# Mutating a minibinder against NrdR

The target is the bacterial transcriptional repressor NrdR.

Target sequence: MATPLIVKSSGERQDFNRDKLMRGIRVSCGKRPIASADIDRLVDRVEAHLQSLGQDEVSSRVVGDMVVEELKRLDPIAYVRYAIVYLGLDDLESVRAEIDVLLSEQSQRAALRASPPESIEPLEET

Starting binder: SYLEEFERALAEAIKDPSKKKELFRVFRRVVKALRSSEDILRLFQIFLRGLEANPEVFGKEDFREVISVHLNAQ

Folding the sequences together gives this model.
Amino acid sequence: MATPLIVKSSGERQDFNRDKLMRGIRVSCGKRPIASADIDRLVDRVEAHLQSLGQDEVSSRVVGDMVVEELKRLDPIAYVRYAIVYLGLDDLESVRAEIDVLLSEQSQRAALRASPPESIEPLEET
Amino acid sequence: SYLEEFERALAEAIKDPSKKKELFRVFRRVVKALRSSEDILRLFQIFLRGLEANPEVFGKEDFREVISVHLNAQ
Repeated sequence: MATPLIVKSSGERQDFNRDKLMRGIRVSCGKRPIASADIDRLVDRVEAHLQSLGQDEVSSRVVGDMVVEELKRLDPIAYVRYAIVYLGLDDLESVRAEIDVLLSEQSQRAALRASPPESIEPLEET
Repeated sequence: SYLEEFERALAEAIKDPSKKKELFRVFRRVVKALRSSEDILRLFQIFLRGLEANPEVFGKEDFREVISVHLNAQ
């Protein structure tokens, strides 16, 4: 099953390049506690989704949107990095709103975990 | 706190845009000191709210500069 051609904002058409996509995602995931296998599976899901569209061409923005949705679930810092650097978001309010949601969700998850044994581990890395 | 320090520096740059370089120096120090993902996200939240409220002072390039500093401070 073939992947569609990727149409850049310039109008240029390129083949889907799995390795290029992988490299961009890995930059955004730098120093984050994200397993390499999770990144591989994310890219596999994006590729499979593109194949399933049954389209000859897809805009590069569609690829970026798929990646952003996966990264939100995987690591919120990687998501913010990717969205700003690789999507070129025009709406800063939209990015801020997503951070508000993420912080609300993290506070809720922390409250649910309030009973775990005390950690003797160092503080979380930046 | 470090977040309060950043908030103060942001307020100063809003009043006097020539202090944007000082703001980015404070950001670099603060981002190195913060220990959790939540605090880092709150740092980004504070800055984005400042950009949103003060479009005559800050633009997207200032936020991209902040992201670049964060990545280099890893």

All structures here, and all judgements of whether a mutation strengthens, weakens or preserves binding, are computed rather than measured.

## 1. L41E + F44L

In the binder's third helix, L41 rests against target residues P76, I77 and L103, and F44 against target V80. The candidate ranks far lower than the starting design, which remains the running best. No reliable pose emerges. Placing a carboxylate among nonpolar side chains is probably costly, though losing the aromatic ring may also matter.

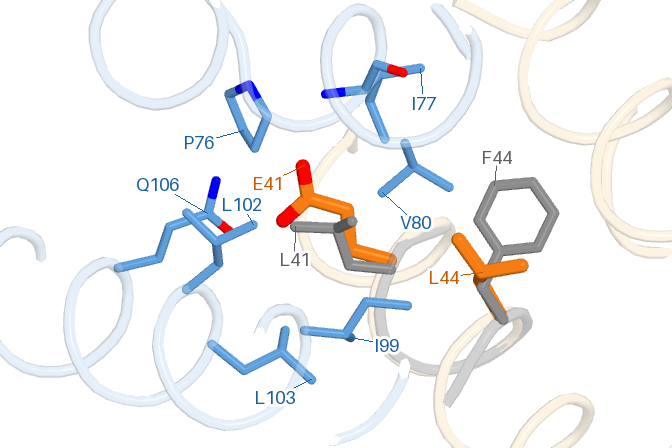
L41E + F44L laid onto the earlier pose near target P76, I77, V80 and L103, with old side chains gray, new ones orange and target residues blue. Only one of the repeated predictions is pictured each time, with dashes for its possible hydrogen bonds; some don't hold up in repeat predictions, and the text doesn't count them.

## 2. L41A + F44I

The same binder pair, facing target P76, I77, V80 and L103, now takes smaller nonpolar side chains. Predicted binding is much weaker, and the pose is again uncertain. Since no charge is added, this patch appears to need the right size and shape as well as hydrophobicity.

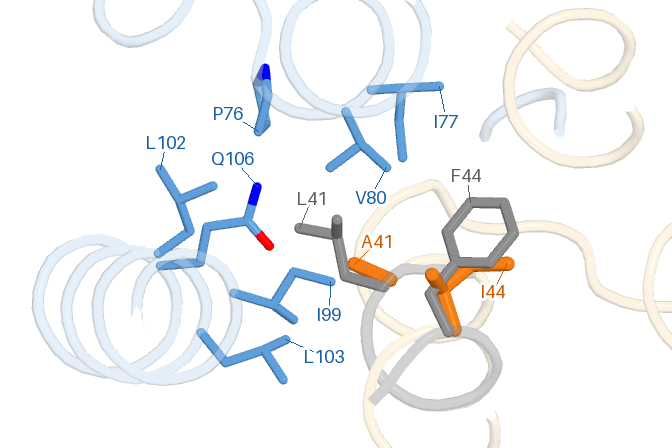
L41A + F44I laid onto the earlier pose beside target P76, I77, V80 and L103.

## 3. E52R + K60V

Binder E52 forms a salt bridge with target R96 and touches the like-charged E93. Binder K60, in the fourth helix, meets target L92 and hydrogen-bonds to the L89 backbone. The candidate comes out behind in the prediction. R52 sets a positive charge beside target R96, while V60 touches L89 without the hydrogen bond. Either change could be responsible.

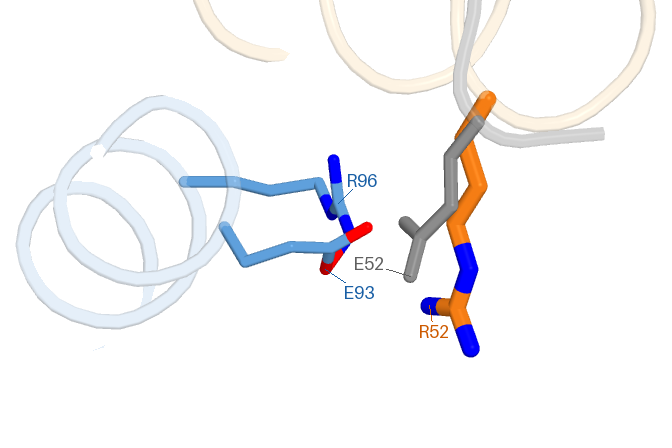
E52R with target E93 and R96.

## 4. L41I + K60R

Binder L41, against target P76, I77 and L103, becomes its isomer, while K60, bonded to the target's L89 backbone, becomes another cation. The result is a far poorer predicted binder, with no dependable pose. Isoleucine branches closer to the backbone and may fit the patch badly, but the arginine cannot be excluded as a cause.

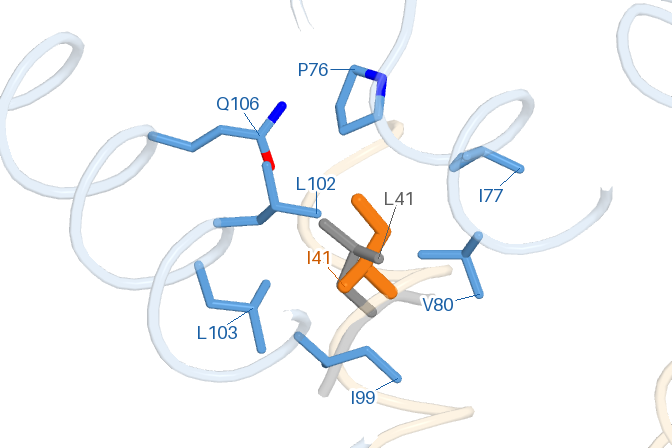
L41I among target P76, I77, I99 and L103.

## 5. E38D + L48A

In the third helix, E38 only grazes target L103, Q106 and S107, whereas L48 nestles against L92, V95 and R96. This pair ranks lower. D38 gains a backbone hydrogen bond with target Q106, but A48 scarcely reaches the target. The lost leucine packing probably outweighs the new bond.

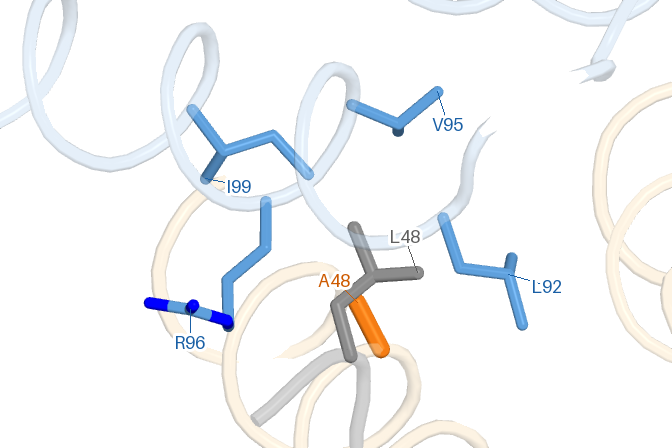
L48A facing target L92, V95, R96 and I99.

## 6. Q45Y + K60R

Binder Q45 lies against target I99 and L103 and hydrogen-bonds to D100, while K60 bonds to the target's L89 backbone. Together the mutations are predicted to be very harmful, and the binder cannot be placed reliably. Tyrosine may be too bulky to replace the amide, although K60R is shared with candidate 4 and could contribute to both results.

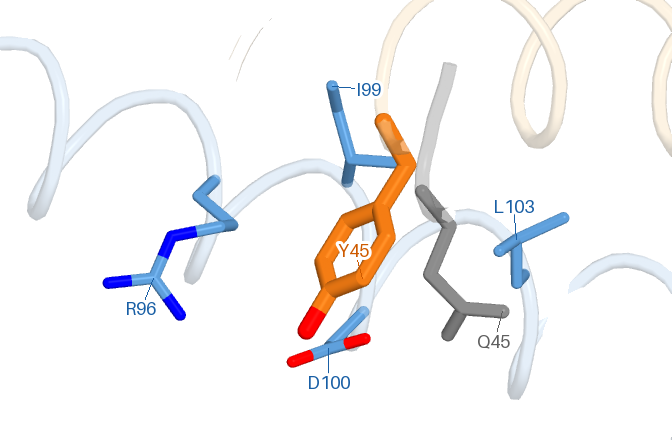
Q45Y beside target R96, I99, D100 and L103.

## 7. E52N + F63W

Binder E52 pairs with target R96, and F63, in the fourth helix, touches target I84. The candidate falls far behind in the prediction. Without a trustworthy pose the cause is unclear: neutral asparagine cannot keep the salt bridge, but its effect is not separated from the tryptophan's.

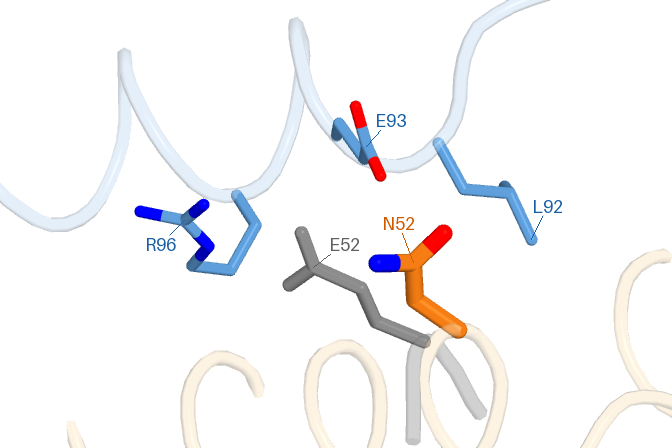
E52N laid onto the earlier pose near target L92, E93 and R96.

## 8. K32E + Q74K

Binder K32, in the second helix, has no lasting contact with the target, and the terminal Q74 leans on target K31. Predicted binding is much stronger, and the candidate becomes the running best.

Neither new side chain touches the target steadily. Instead the pose shifts: binder S37, E52 and F63 gain packing against target P76, L92 and D90, respectively, while F44, E52 and F63 lose it against V80, E93 and I84. The contacts do not explain how the mutations bring this about, or which matters more.

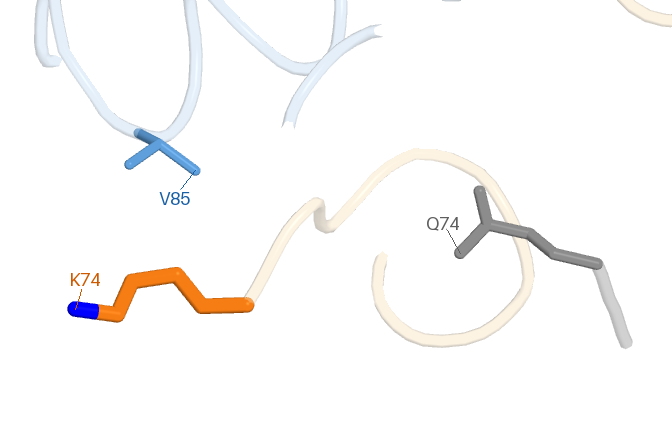
Q74K near target V85, with the old binder laid onto the new pose.

## 9. E38D + I40V

Binder E38 brushes target L103 and Q106, and I40 sits against target I77. Shortening each by one carbon gives a poorer predicted binder. Both keep the same partners, so the contacts offer no clear reason, though valine may cover I77 less fully and aspartate generally favors helices less than glutamate.

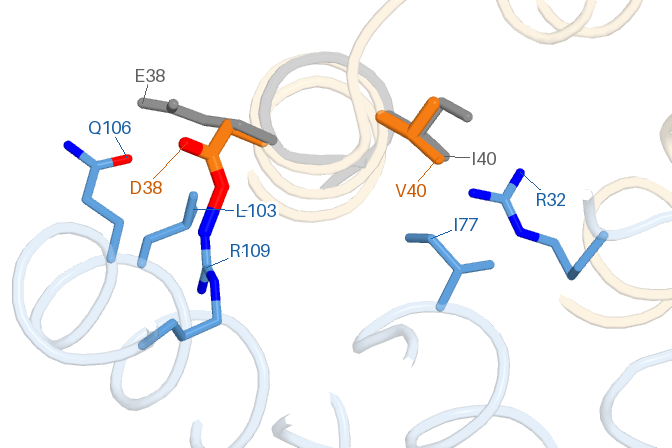
E38D + I40V with target I77, L103 and Q106.

## 10. S37V + F63L

Binder S37 touches target P76 and hydrogen-bonds to Q106, while F63 now spans target D90, D91, L92 and V95. The candidate ranks below the running best. V37 meets target P76 and I77 but lacks the hydroxyl, L63 makes no stable contact, and binder L41 loses target P76 and I99. The missing hydrogen bond and looser packing may share the blame.

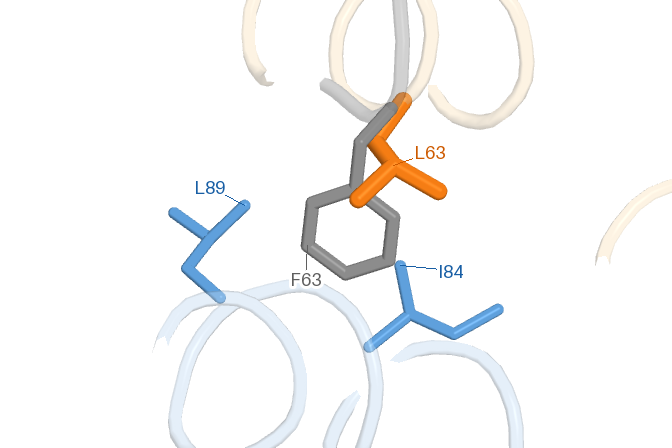
F63L near target I84 and L89, with the old binder laid onto the new pose.

## 11. E52F + A73N

Binder E52 touches target L92 and pairs with R96, and A73, in the tail, contacts target V27 and R81. Predicted binding weakens sharply. F52 lies against target L92 and E93 with no salt bridge, N73 only skims K31, and binder L48 parts from target L92 and V95. The ring seems a poor substitute for the charge pair, though the tail's lost packing may count too.

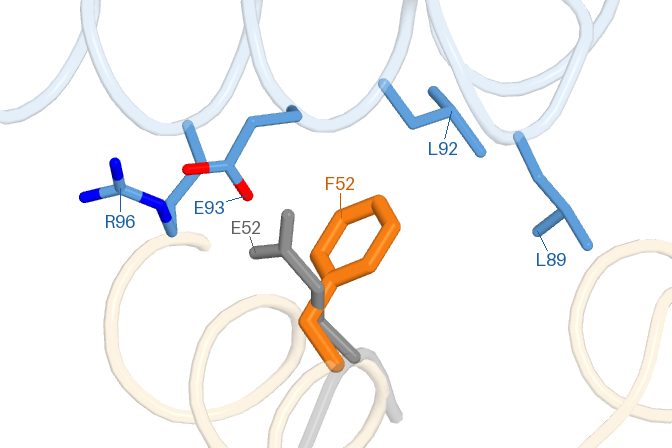
E52F near target L92, E93 and R96, with the old binder laid onto the new pose.

## 12. H70L + K74N

Binder H70, late in the fourth helix, makes a backbone hydrogen bond with target R81, while K74 has no settled partner. The candidate comes out ahead in the prediction and becomes the running best.

L70 keeps the backbone bond and adds nonpolar contact with target I84. N74 rests on target K31 and forms a backbone hydrogen bond with R32. Leucine plausibly extends the hydrophobic surface, and removing a positive charge may let the tail approach these basic residues. Neither mutation can be credited alone.

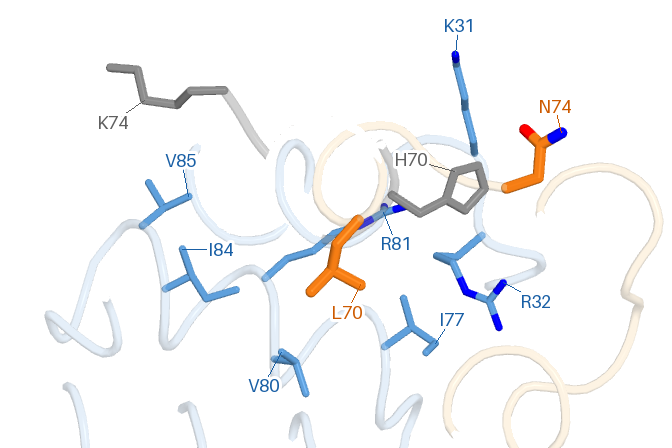
H70L + K74N with target K31, R32, R81 and I84.

## 13. L41Y + E52K

Binder L41 is now surrounded by target P76, I77, I99, L102 and L103, and E52 still pairs with R96. This candidate ranks far lower and has no credible pose. Tyrosine probably crowds the leucine's pocket, and lysine would be expected to repel target R96.

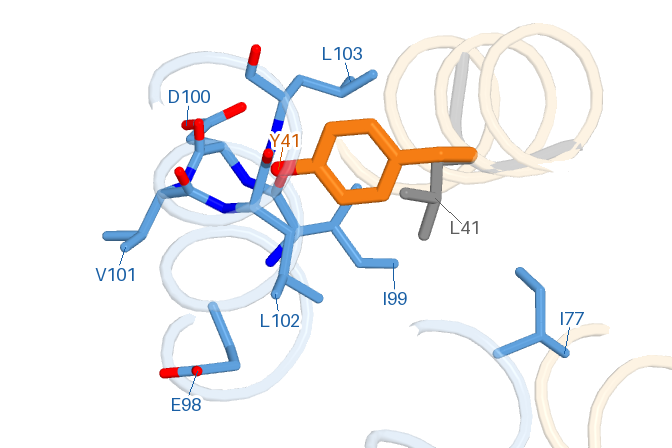
L41Y laid onto the earlier pose among target I77, I99, L102 and L103.

## 14. E52D + F63L

Binder E52 bridges to target R96, and F63 covers target D90, D91 and L92. The mutations are predicted to be harmful. Both new residues touch only target L92. Aspartate keeps the charge but loses the salt bridge, suggesting that reach matters, although the reduced contact at position 63 may contribute.

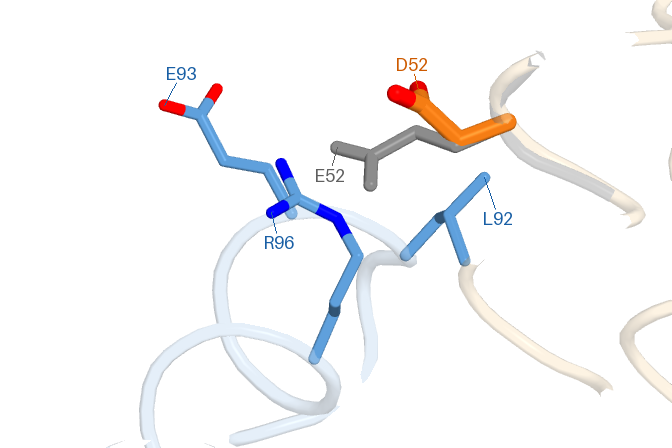
E52D beside target L92, E93 and R96.

## 15. F63W + N74S

Binder F63 lies over target D90, D91 and L92, and N74 engages target K31 and R32. Predicted binding is essentially unchanged, so the running best stays. W63 contacts target D91, L92 and V95, and S74 preserves the asparagine's contacts. This apparent tolerance of tryptophan points toward E52N as the problem in candidate 7, though the background differs.

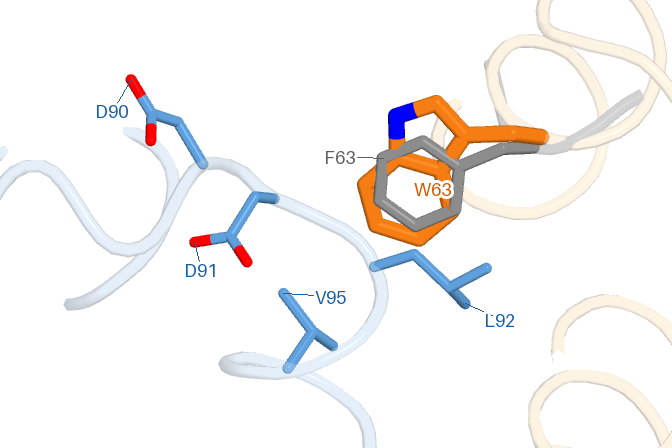
F63W with target D90, D91, L92 and V95.

## 16. F63I + N74D

The binder again changes F63, against target D90 to L92, and N74, against target K31 and R32. The candidate ranks about level and is not carried forward. I63 touches only target L92, D74 has no persistent partner, and binder S37 and N72 lose their hydrogen bonds to the target. The contacts do not explain why these losses cost so little.

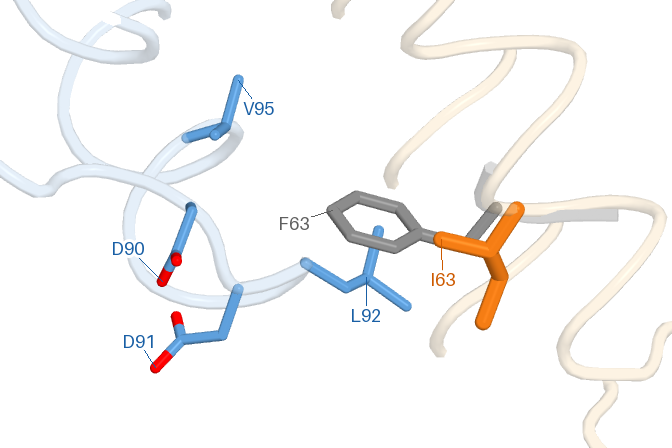
F63I with target D90, D91, L92 and V95.

## The resulting design

The best design overall is candidate 12, which carries K32E + H70L + Q74N relative to the start. It ranks far higher than the starting binder, and its interface is predicted with confidence.

Final binder: SYLEEFERALAEAIKDPSKKKELFRVFRRVVEALRSSEDILRLFQIFLRGLEANPEVFGKEDFREVISVLLNAN

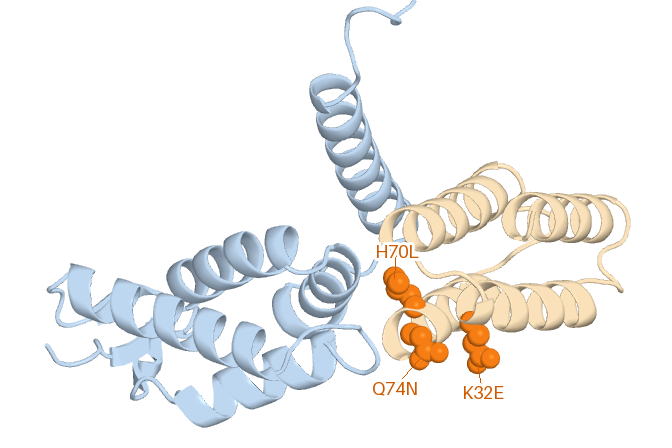
The final complex, with the target pale blue, the binder pale orange and the side chains of K32E + H70L + Q74N as orange spheres.

## What NrdR wants from a binder

The predictions favor a third helix that combines closely fitted aliphatic side chains with specific polar partners. Binder L41 fills the pocket formed by target P76, I77, I99, L102 and L103, with I40 alongside, while L48 and L51 cover the region around target L92. Binder Q45 and R49 offer a hydrogen bond and a salt bridge to target D100, the hydroxyl-bearing S37 bonds to target Q106, and E52 supplies an acid long enough to reach target R96.

In the fourth helix, the favored design puts nonpolar I67, L70 and L71 against target I84, followed by a tail that meets target K31 and R32. Positions 63 and 74 appear more forgiving, accepting tryptophan with serine or isoleucine with aspartate, although both candidates containing F63L rank lower. Binder E32 accompanies the large predicted gain despite making no steady contact.

Because the mutations come in pairs, each lesson about a single position is an inference. With that limit, the predictions argue against shrinking L48, putting a bulky ring at position 45, or introducing E38D or K60R. Most consistently, they favor keeping leucine at 41 and glutamate at 52.